Biochemist: What surface of this coil-containing protein from a Pseudomonadota bacterium does the nanobody cover?

Structural biologist: It covers two helical stretches, the loop between them, and a loop near the C-terminus. Every structure and binding effect we discuss is computed rather than measured.

Biochemist: The target sequence is: MKYLKIDKCEAFNRRVSELAQARSMEPPREQNTLDLLEVMVNGMPQGGFDPATMKKRLRLMDVIEQARTNGMADQVGFEDADFEELKACAKSAKWVMLSADIVALTDEIEAGGSGS

The starting nanobody is: EVQLVESGGGLVQAGGSLGLSCSASGLIFSDNDMGWYRQAPGKQREFVARISPSGSTKYADTVKGRFTISRDNAKNTVYLQMNSLKPEDTAVYYCSSVDRFFFEYWGQGTLVTVSS

This is the structural model for those sequences.
């Protein structure tokens, strides 16, 4: 099992609020680590999803949704094989803004999360 | 994949009314800011109206009192009711969506022609 901490992503939310205000838009609801993971996992591979990749991504989404519905979780855990797919997701993800939280999460994933 | 498909465009006489709709797929519609923009020949695309996830609306000054934006989250559809149309409203109208991560999506546009 590999674990990622569920943080409030304050820098990301501040940046999003700044962008919303600049466009006179309602700021989105606050996002946390699980929301950023969802973006990474939903990123389409070049050429689309083959069935094997689709199965791995659906398992990752199930883990994220289970953690979201737990409500009290301060971390999310992945089986080792699923964490390897998550590394691939993080490496290929594209974002439309600079954010220290995106970089920190990407780095945590690449380092293998917190242990065992 | 995200798709936004506009419909309802056409030819209408000045003083008339026309309703546009935009069907969205591949996104979490209830989380997204939805909007309409227009582009007249030889001009830059301009903001027309937007409606937030909570239902808050904003309008360009040139359309206030004449145009109404609304959304139906159950149908994943945003609408633009255009009343008291003027020749100056002639443009291609584009549906837009901005998600909670500020990814932006656009439709192909629908032509509205207002004859005098």
């Amino acid at each position: 099992m590999k674990y990622l901490k569920i943080d409030k992503c304050e820098a990301f939310n501040r940046r999003v609020s700044e962008l919303a205000q600049a466009r006179s838009m309602e700021p989105p609801r606050e996002q946390n680590t699980l929301d950023l993971l969802e973006v990474m996992v939903n990123g389409m591979p070049q050429g689309g999803f083959d069935p094997a990749t689709m199965k791995k991504r659906l398992r990752l989404m199930d883990v994220i949704e289970q953690a979201r519905t737990n409500g009290m979780a301060d971390q999310v855990g992945f089986e080792d094989a699923d964490f390897e797919e998550l590394k691939a997701c993080a490496k290929s993800a594209k974002w439309v803004m600079l954010s220290a939280d995106i970089v920190a999460l990407t780095d945590e994933i690449e380092a293998g999360g917190s242990g065992s | 994949e995200v798709q936004l498909v506009e419909s309802g465009g056409g030819l209408v006489q000045a003083g008339g009314s026309l309703g546009l709709s935009c069907s969205a797929s591949g996104l979490i519609f209830s989380d997204n800011d939805m909007g309409w923009y227009r582009q007249a020949p030889g001009k830059q695309r301009e903001f027309v109206a937007r409606i937030s996830p909570s239902g808050s609306t904003k309008y360009a000054d040139t359309v206030k009192g004449r145009f109404t934006i609304s959304r139906d989250n159950a149908k994943n559809t945003v609408y633009l009711q255009m009343n008291s149309l003027k020749p100056e409203d002639t443009a291609v109208y584009y549906c837009s969506s901005v998600d909670r991560f500020f990814f932006e999506y656009w439709g192909q546009g629908t032509l509205v022609t207002v004859s005098s």

I number each chain sequentially, without an antibody scheme. Three binder swaps come together: D33Y in CDR1, R50Y in CDR2 and F101V in CDR3. D33 and R50 rest on target M25, with R50 also hydrogen-bonding to R23's backbone. F101 touches target F12, Q31, D35 and V39. True or false: this candidate would outperform the start.

Structural biologist: True by prediction, and all three carry forward. Y33 packs on target M25 and E26 and bonds to E26's backbone. Y50 keeps M25 and bonds to S24's backbone, while V101 keeps F12 and V39. Better loop coverage and removing a positive charge beside target R23 may both help.

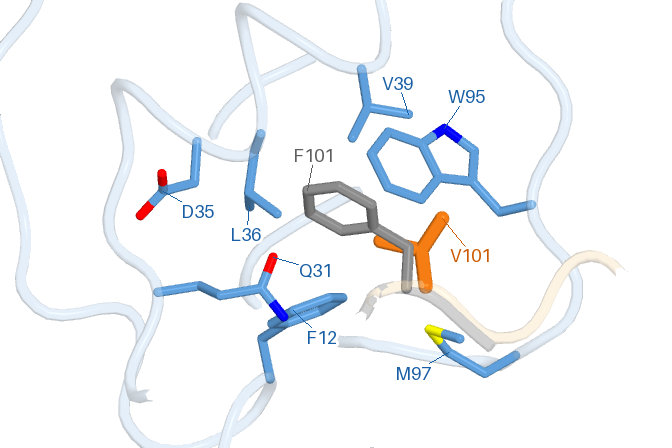
F101V near target F12, Q31, D35 and V39, with the old side chain gray, the new one orange and target residues blue. These views use one predicted model apiece and draw its polar contacts as dashes; the text goes by what most predictions agree on, which may be fewer bonds.

Biochemist: Binder D31 forms a salt bridge with target R29. How would you describe the impact of D31G?

Structural biologist: Negative, most likely. Glycine makes no lasting contact, and the lost charge pair probably explains the drop.

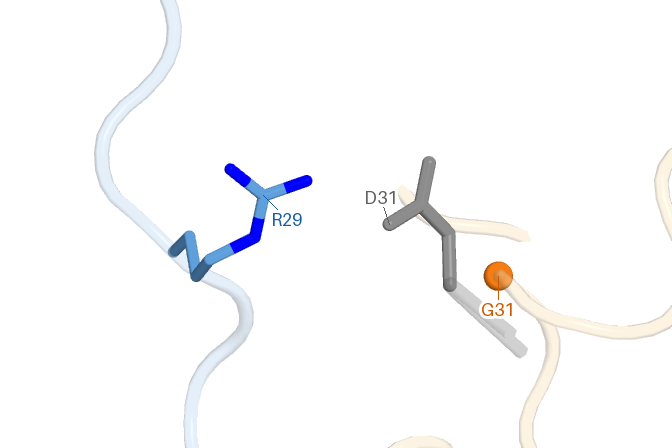
D31G beside target R29.

Biochemist: What's the verdict on Y33D with F103W? Y33 holds target M25 and E26, and F103 lies against K94, W95 and V96.

Structural biologist: Unfavorable, with weaker predicted binding. D33 only grazes the loop, and W103 loses target W95. Either could be responsible.

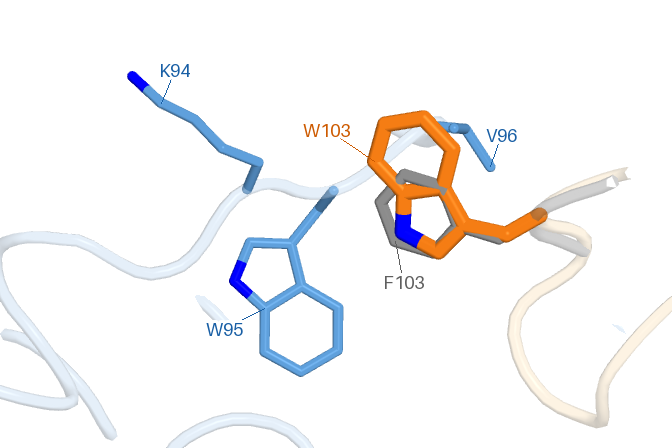
F103W with target K94, W95 and V96.

Biochemist: Take D31Q, S56D and V101A. D31 pairs with target R29, S56 skims E26, and V101 touches F12 and V39. Would this beat the best design so far?

Structural biologist: No, it is predicted to fall far short, with no reliable binding arrangement. Losing a charge pair, putting an acid near target E26 and shrinking a hydrophobic contact are all suspects.

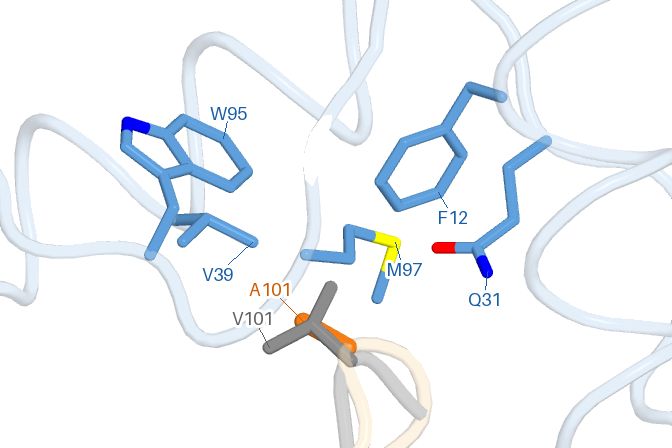
V101A near target F12 and V39.

Biochemist: Binder R100 hydrogen-bonds to target Q31 and D35's backbone and pairs with E38, though it sits near positive R29. What impact does R100S have?

Structural biologist: Strongly negative, most likely. Serine keeps just a hydrogen bond to Q31. Arginine's reach and charge apparently outweigh any repulsion from R29.

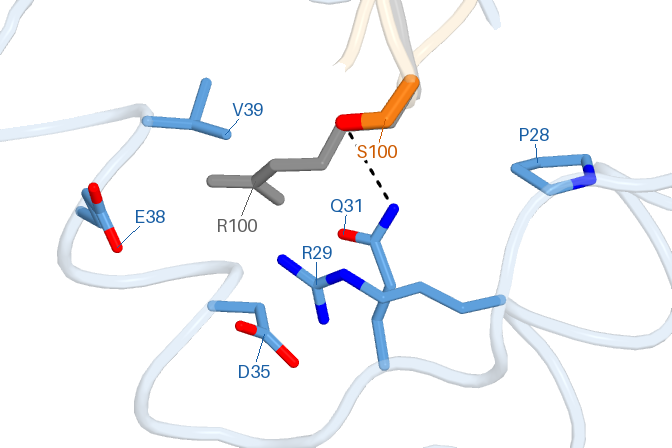
R100S with target R29, Q31, D35 and E38.

Biochemist: And the verdict on S54T, where the binder's serine hydrogen-bonds to target E26?

Structural biologist: Indifferent, with no real change predicted, so serine stays. Threonine makes the same bond, suggesting the hydroxyl is what counts.

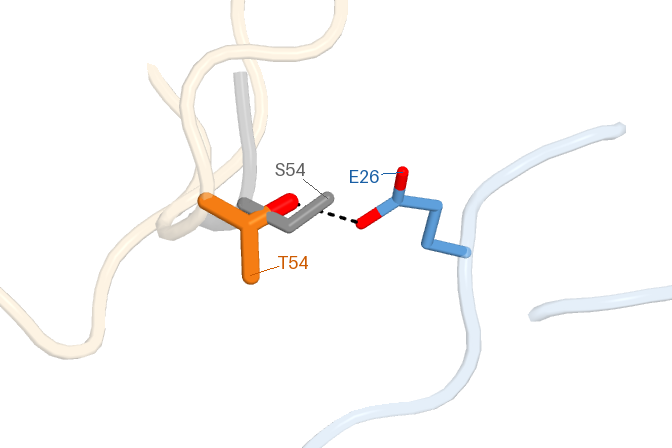
S54T beside target E26.

Biochemist: Binder I28 only brushes target E38. True or false: I28L would improve binding.

Structural biologist: False, the two are predicted to tie, and isoleucine remains. Leucine is equally peripheral, so probably little is at stake.

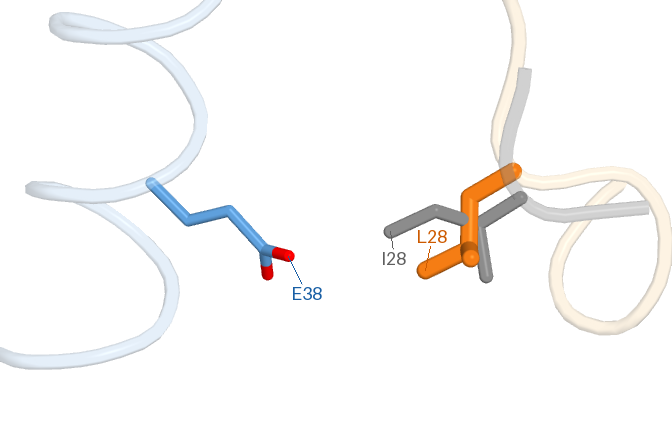
I28L near target E38.

Biochemist: How about D31E, V98K and E104M? D31 and E104 form salt bridges with target R29 and R23 respectively, and V98 rests on M25.

Structural biologist: Very negative, most likely, and the complex cannot be modelled with confidence. Lysine beside hydrophobic M25 and the loss of R23's partner are plausible causes, though neither is isolated.

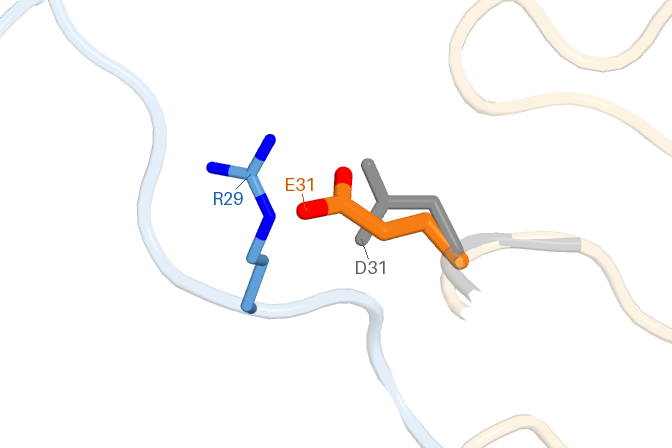
D31E near target R29, with the variant laid onto the earlier design's pose.

Biochemist: Your verdict on Y33I, P53S and E104D? Y33 covers target M25 and E26, P53 grazes E26, and E104 pairs with R23.

Structural biologist: Unfavorable, with much weaker predicted binding. I33 keeps only M25, S53 has no stable contact, and D104 retains the salt bridge. Losing tyrosine's hold on E26 may contribute, as may a looser CDR2 without proline.

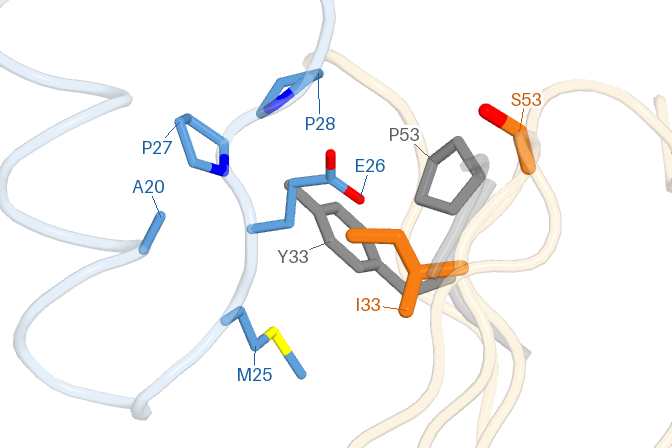
Y33I and P53S along target M25, E26, P27 and P28.

Biochemist: Would Y33D alone outperform the best design so far? That tyrosine packs on target M25 and E26 and bonds to E26's backbone.

Structural biologist: No, it is expected to underperform. Aspartate keeps only M25. This isolates the tyrosine's value, which probably lies in its broad ring and hydrogen-bonding hydroxyl.

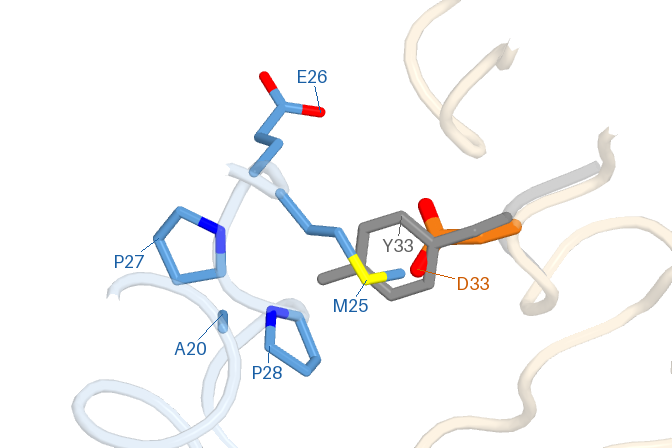
Y33D beside target M25 and E26.

Biochemist: What impact do I28T and K58R have? I28 skims target E38, and K58, in CDR2, bonds to S24's backbone.

Structural biologist: Positive, most likely, and both join the best design so far. T28 makes no steady contact, while R58 bonds to the backbones of target R23 and S24 and packs on S24. Arginine's extra hydrogen-bond donors could explain the gain, but the swaps are not separated.

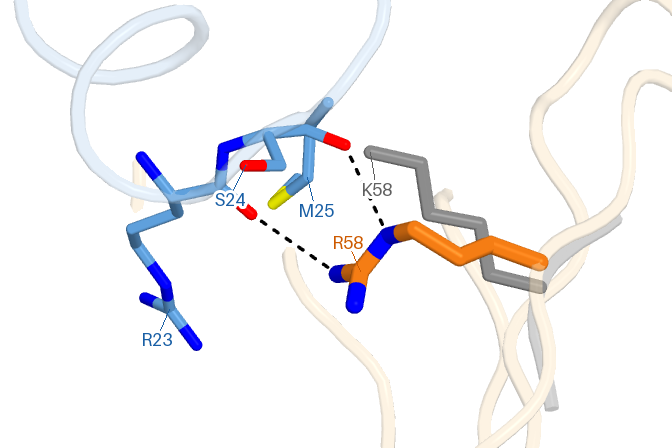
K58R with target R23, S24 and M25.

Biochemist: What's the verdict on Y33F, R58Y and V101G? Y33 holds target M25 and E26, R58 holds R23 and S24, and V101 touches F12 and V39.

Structural biologist: Unfavorable: far weaker predicted binding, without a trustworthy pose. The candidate removes a hydroxyl, a guanidinium and a hydrophobic side chain together, so the blame cannot be divided.

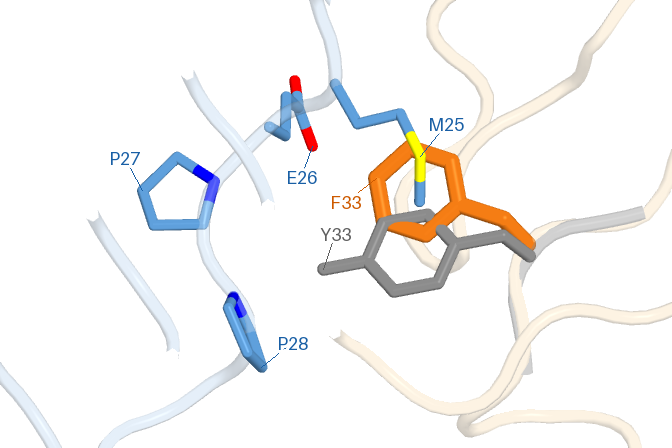
Y33F near target M25 and E26, with the variant laid onto the earlier design's pose.

Biochemist: Binder S52 packs on target E26 and hydrogen-bonds to it. True or false: S52G would bind better.

Structural biologist: True in the prediction, and glycine carries forward. It hardly touches E26, but binder P53 now packs there, S54 adds a backbone hydrogen bond, and S56 bonds to it too. Removing the side chain seemingly lets CDR2 close around the glutamate.

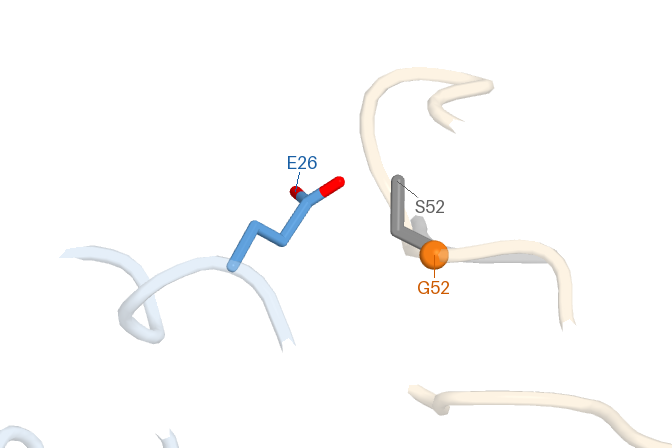
S52G beside target E26.

Biochemist: How would you rate D31E, G52Y and F102W? D31 pairs with target R29, G52 grazes E26, and F102 nestles against V16, L19, A20 and M25.

Structural biologist: Strongly negative, most likely. E31 and W102 keep those partners, and Y52 packs on M25 and E26. However, binder Y50, P53 and S54 each lose a contact with E26. Crowding by Y52 is plausible but unproven.

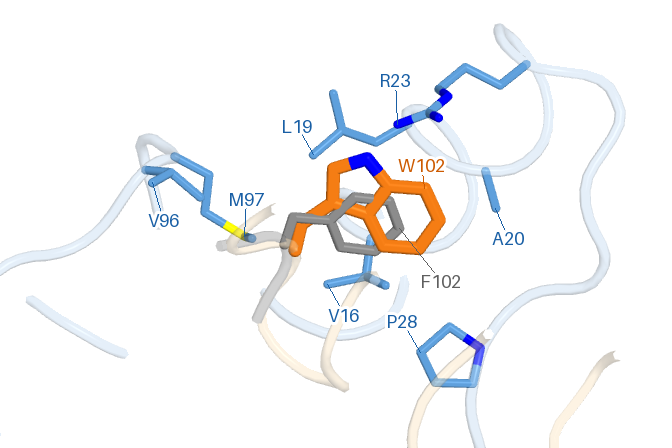
F102W among target V16, L19, A20 and R23.

Biochemist: And the verdict on Y33D with V101F? Y33 now spans target M25, E26 and P28, while V101 touches F12 and V39.

Structural biologist: Unfavorable, with weaker binding expected. D33 keeps only M25. F101 adds target Q31 and D35, while binder R100 loses D35. Y33D already hurts alone, so phenylalanine's own effect is unclear.

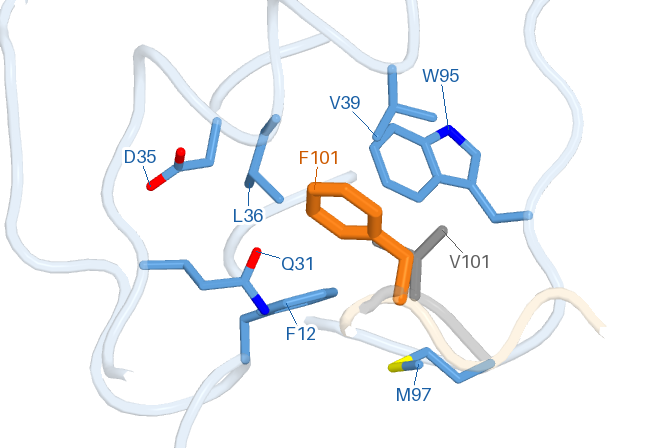
V101F with target F12, Q31, D35 and V39.

Biochemist: Would Y33D, F102Y and E104Y together come out ahead? Y33 covers target M25, E26 and P28, F102 sits on the V16 patch, and E104 pairs with R23.

Structural biologist: No, they are predicted to fall far behind, with no dependable pose. Beyond losing Y33, the binder brings a hydroxyl to a hydrophobic patch and gives up a salt bridge, and either may add to the damage.

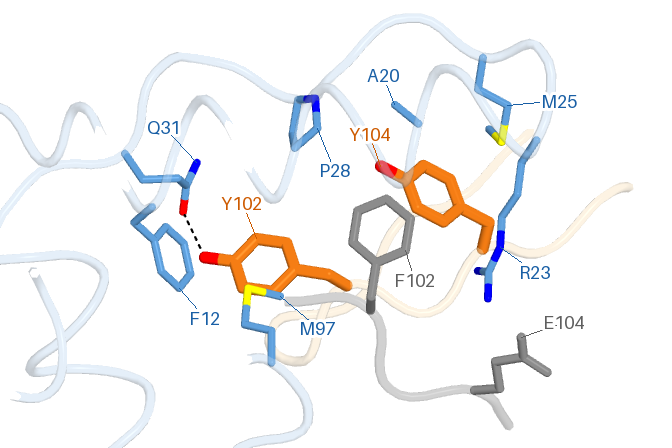
F102Y and E104Y near target F12, A20, R23 and M25.

Biochemist: What impact do S54D and V98L have? S54 hydrogen-bonds to target E26, and V98 rests on M25.

Structural biologist: Very negative, most likely. D54 puts a negative charge beside E26, and binder Y50 and P53 lose their contacts there. L98 keeps M25 and reaches R23. Repulsion is the likelier cause, although leucine's bulk may matter.

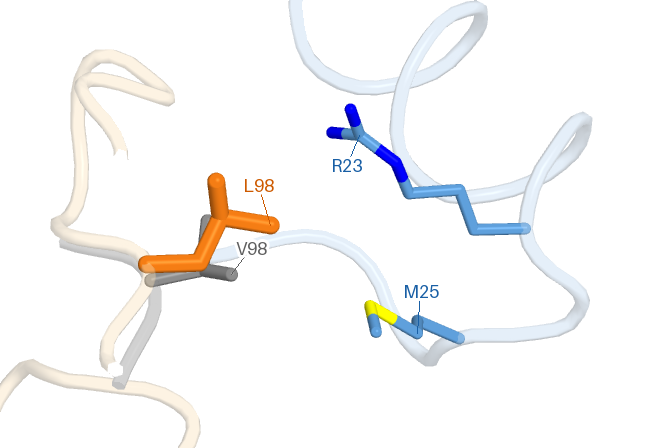
V98L beside target R23 and M25.

Biochemist: Which design is best overall?

Structural biologist: The one carrying I28T, D33Y, R50Y, S52G, K58R and F101V. It is predicted to bind far better than the start, with a confidently modelled interface.

Its sequence is: EVQLVESGGGLVQAGGSLGLSCSASGLTFSDNYMGWYRQAPGKQREFVAYIGPSGSTRYADTVKGRFTISRDNAKNTVYLQMNSLKPEDTAVYYCSSVDRVFFEYWGQGTLVTVSS

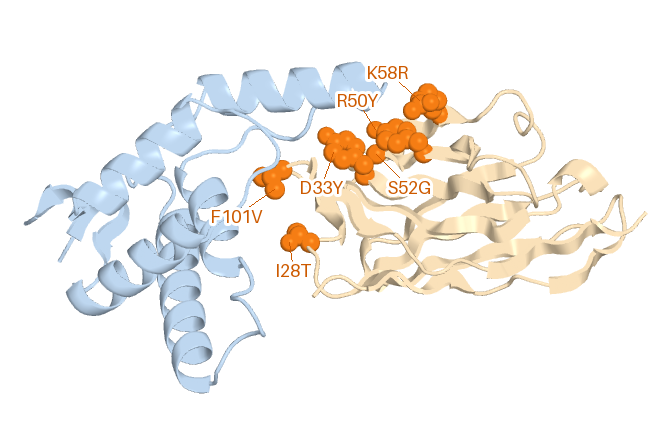
The final complex, with the target pale blue, the binder pale orange and side chains that differ from the start as orange spheres.

Biochemist: So what does this target want from a binder?

Structural biologist: The predictions favor a close fit around its R23 to P28 stretch. That means tyrosine at binder position 33, glycine at 52 to leave room, and a small hydroxyl at 54 for target E26. Y50 and R58 also bond to that backbone, though neither is tested alone.

They also favor complementary charges, clearly so for binder D31 against target R29 and R100 against E38, and more tentatively for E104 against R23. Binder V98, V101, F102 and F103 supply hydrophobic packing, although their ideal sizes remain unsettled. The predictions argue against stripping the side chains at 31 or 100 or putting aspartate at 33 and, from combined swaps only, against bulk at 52 or an acid beside target E26.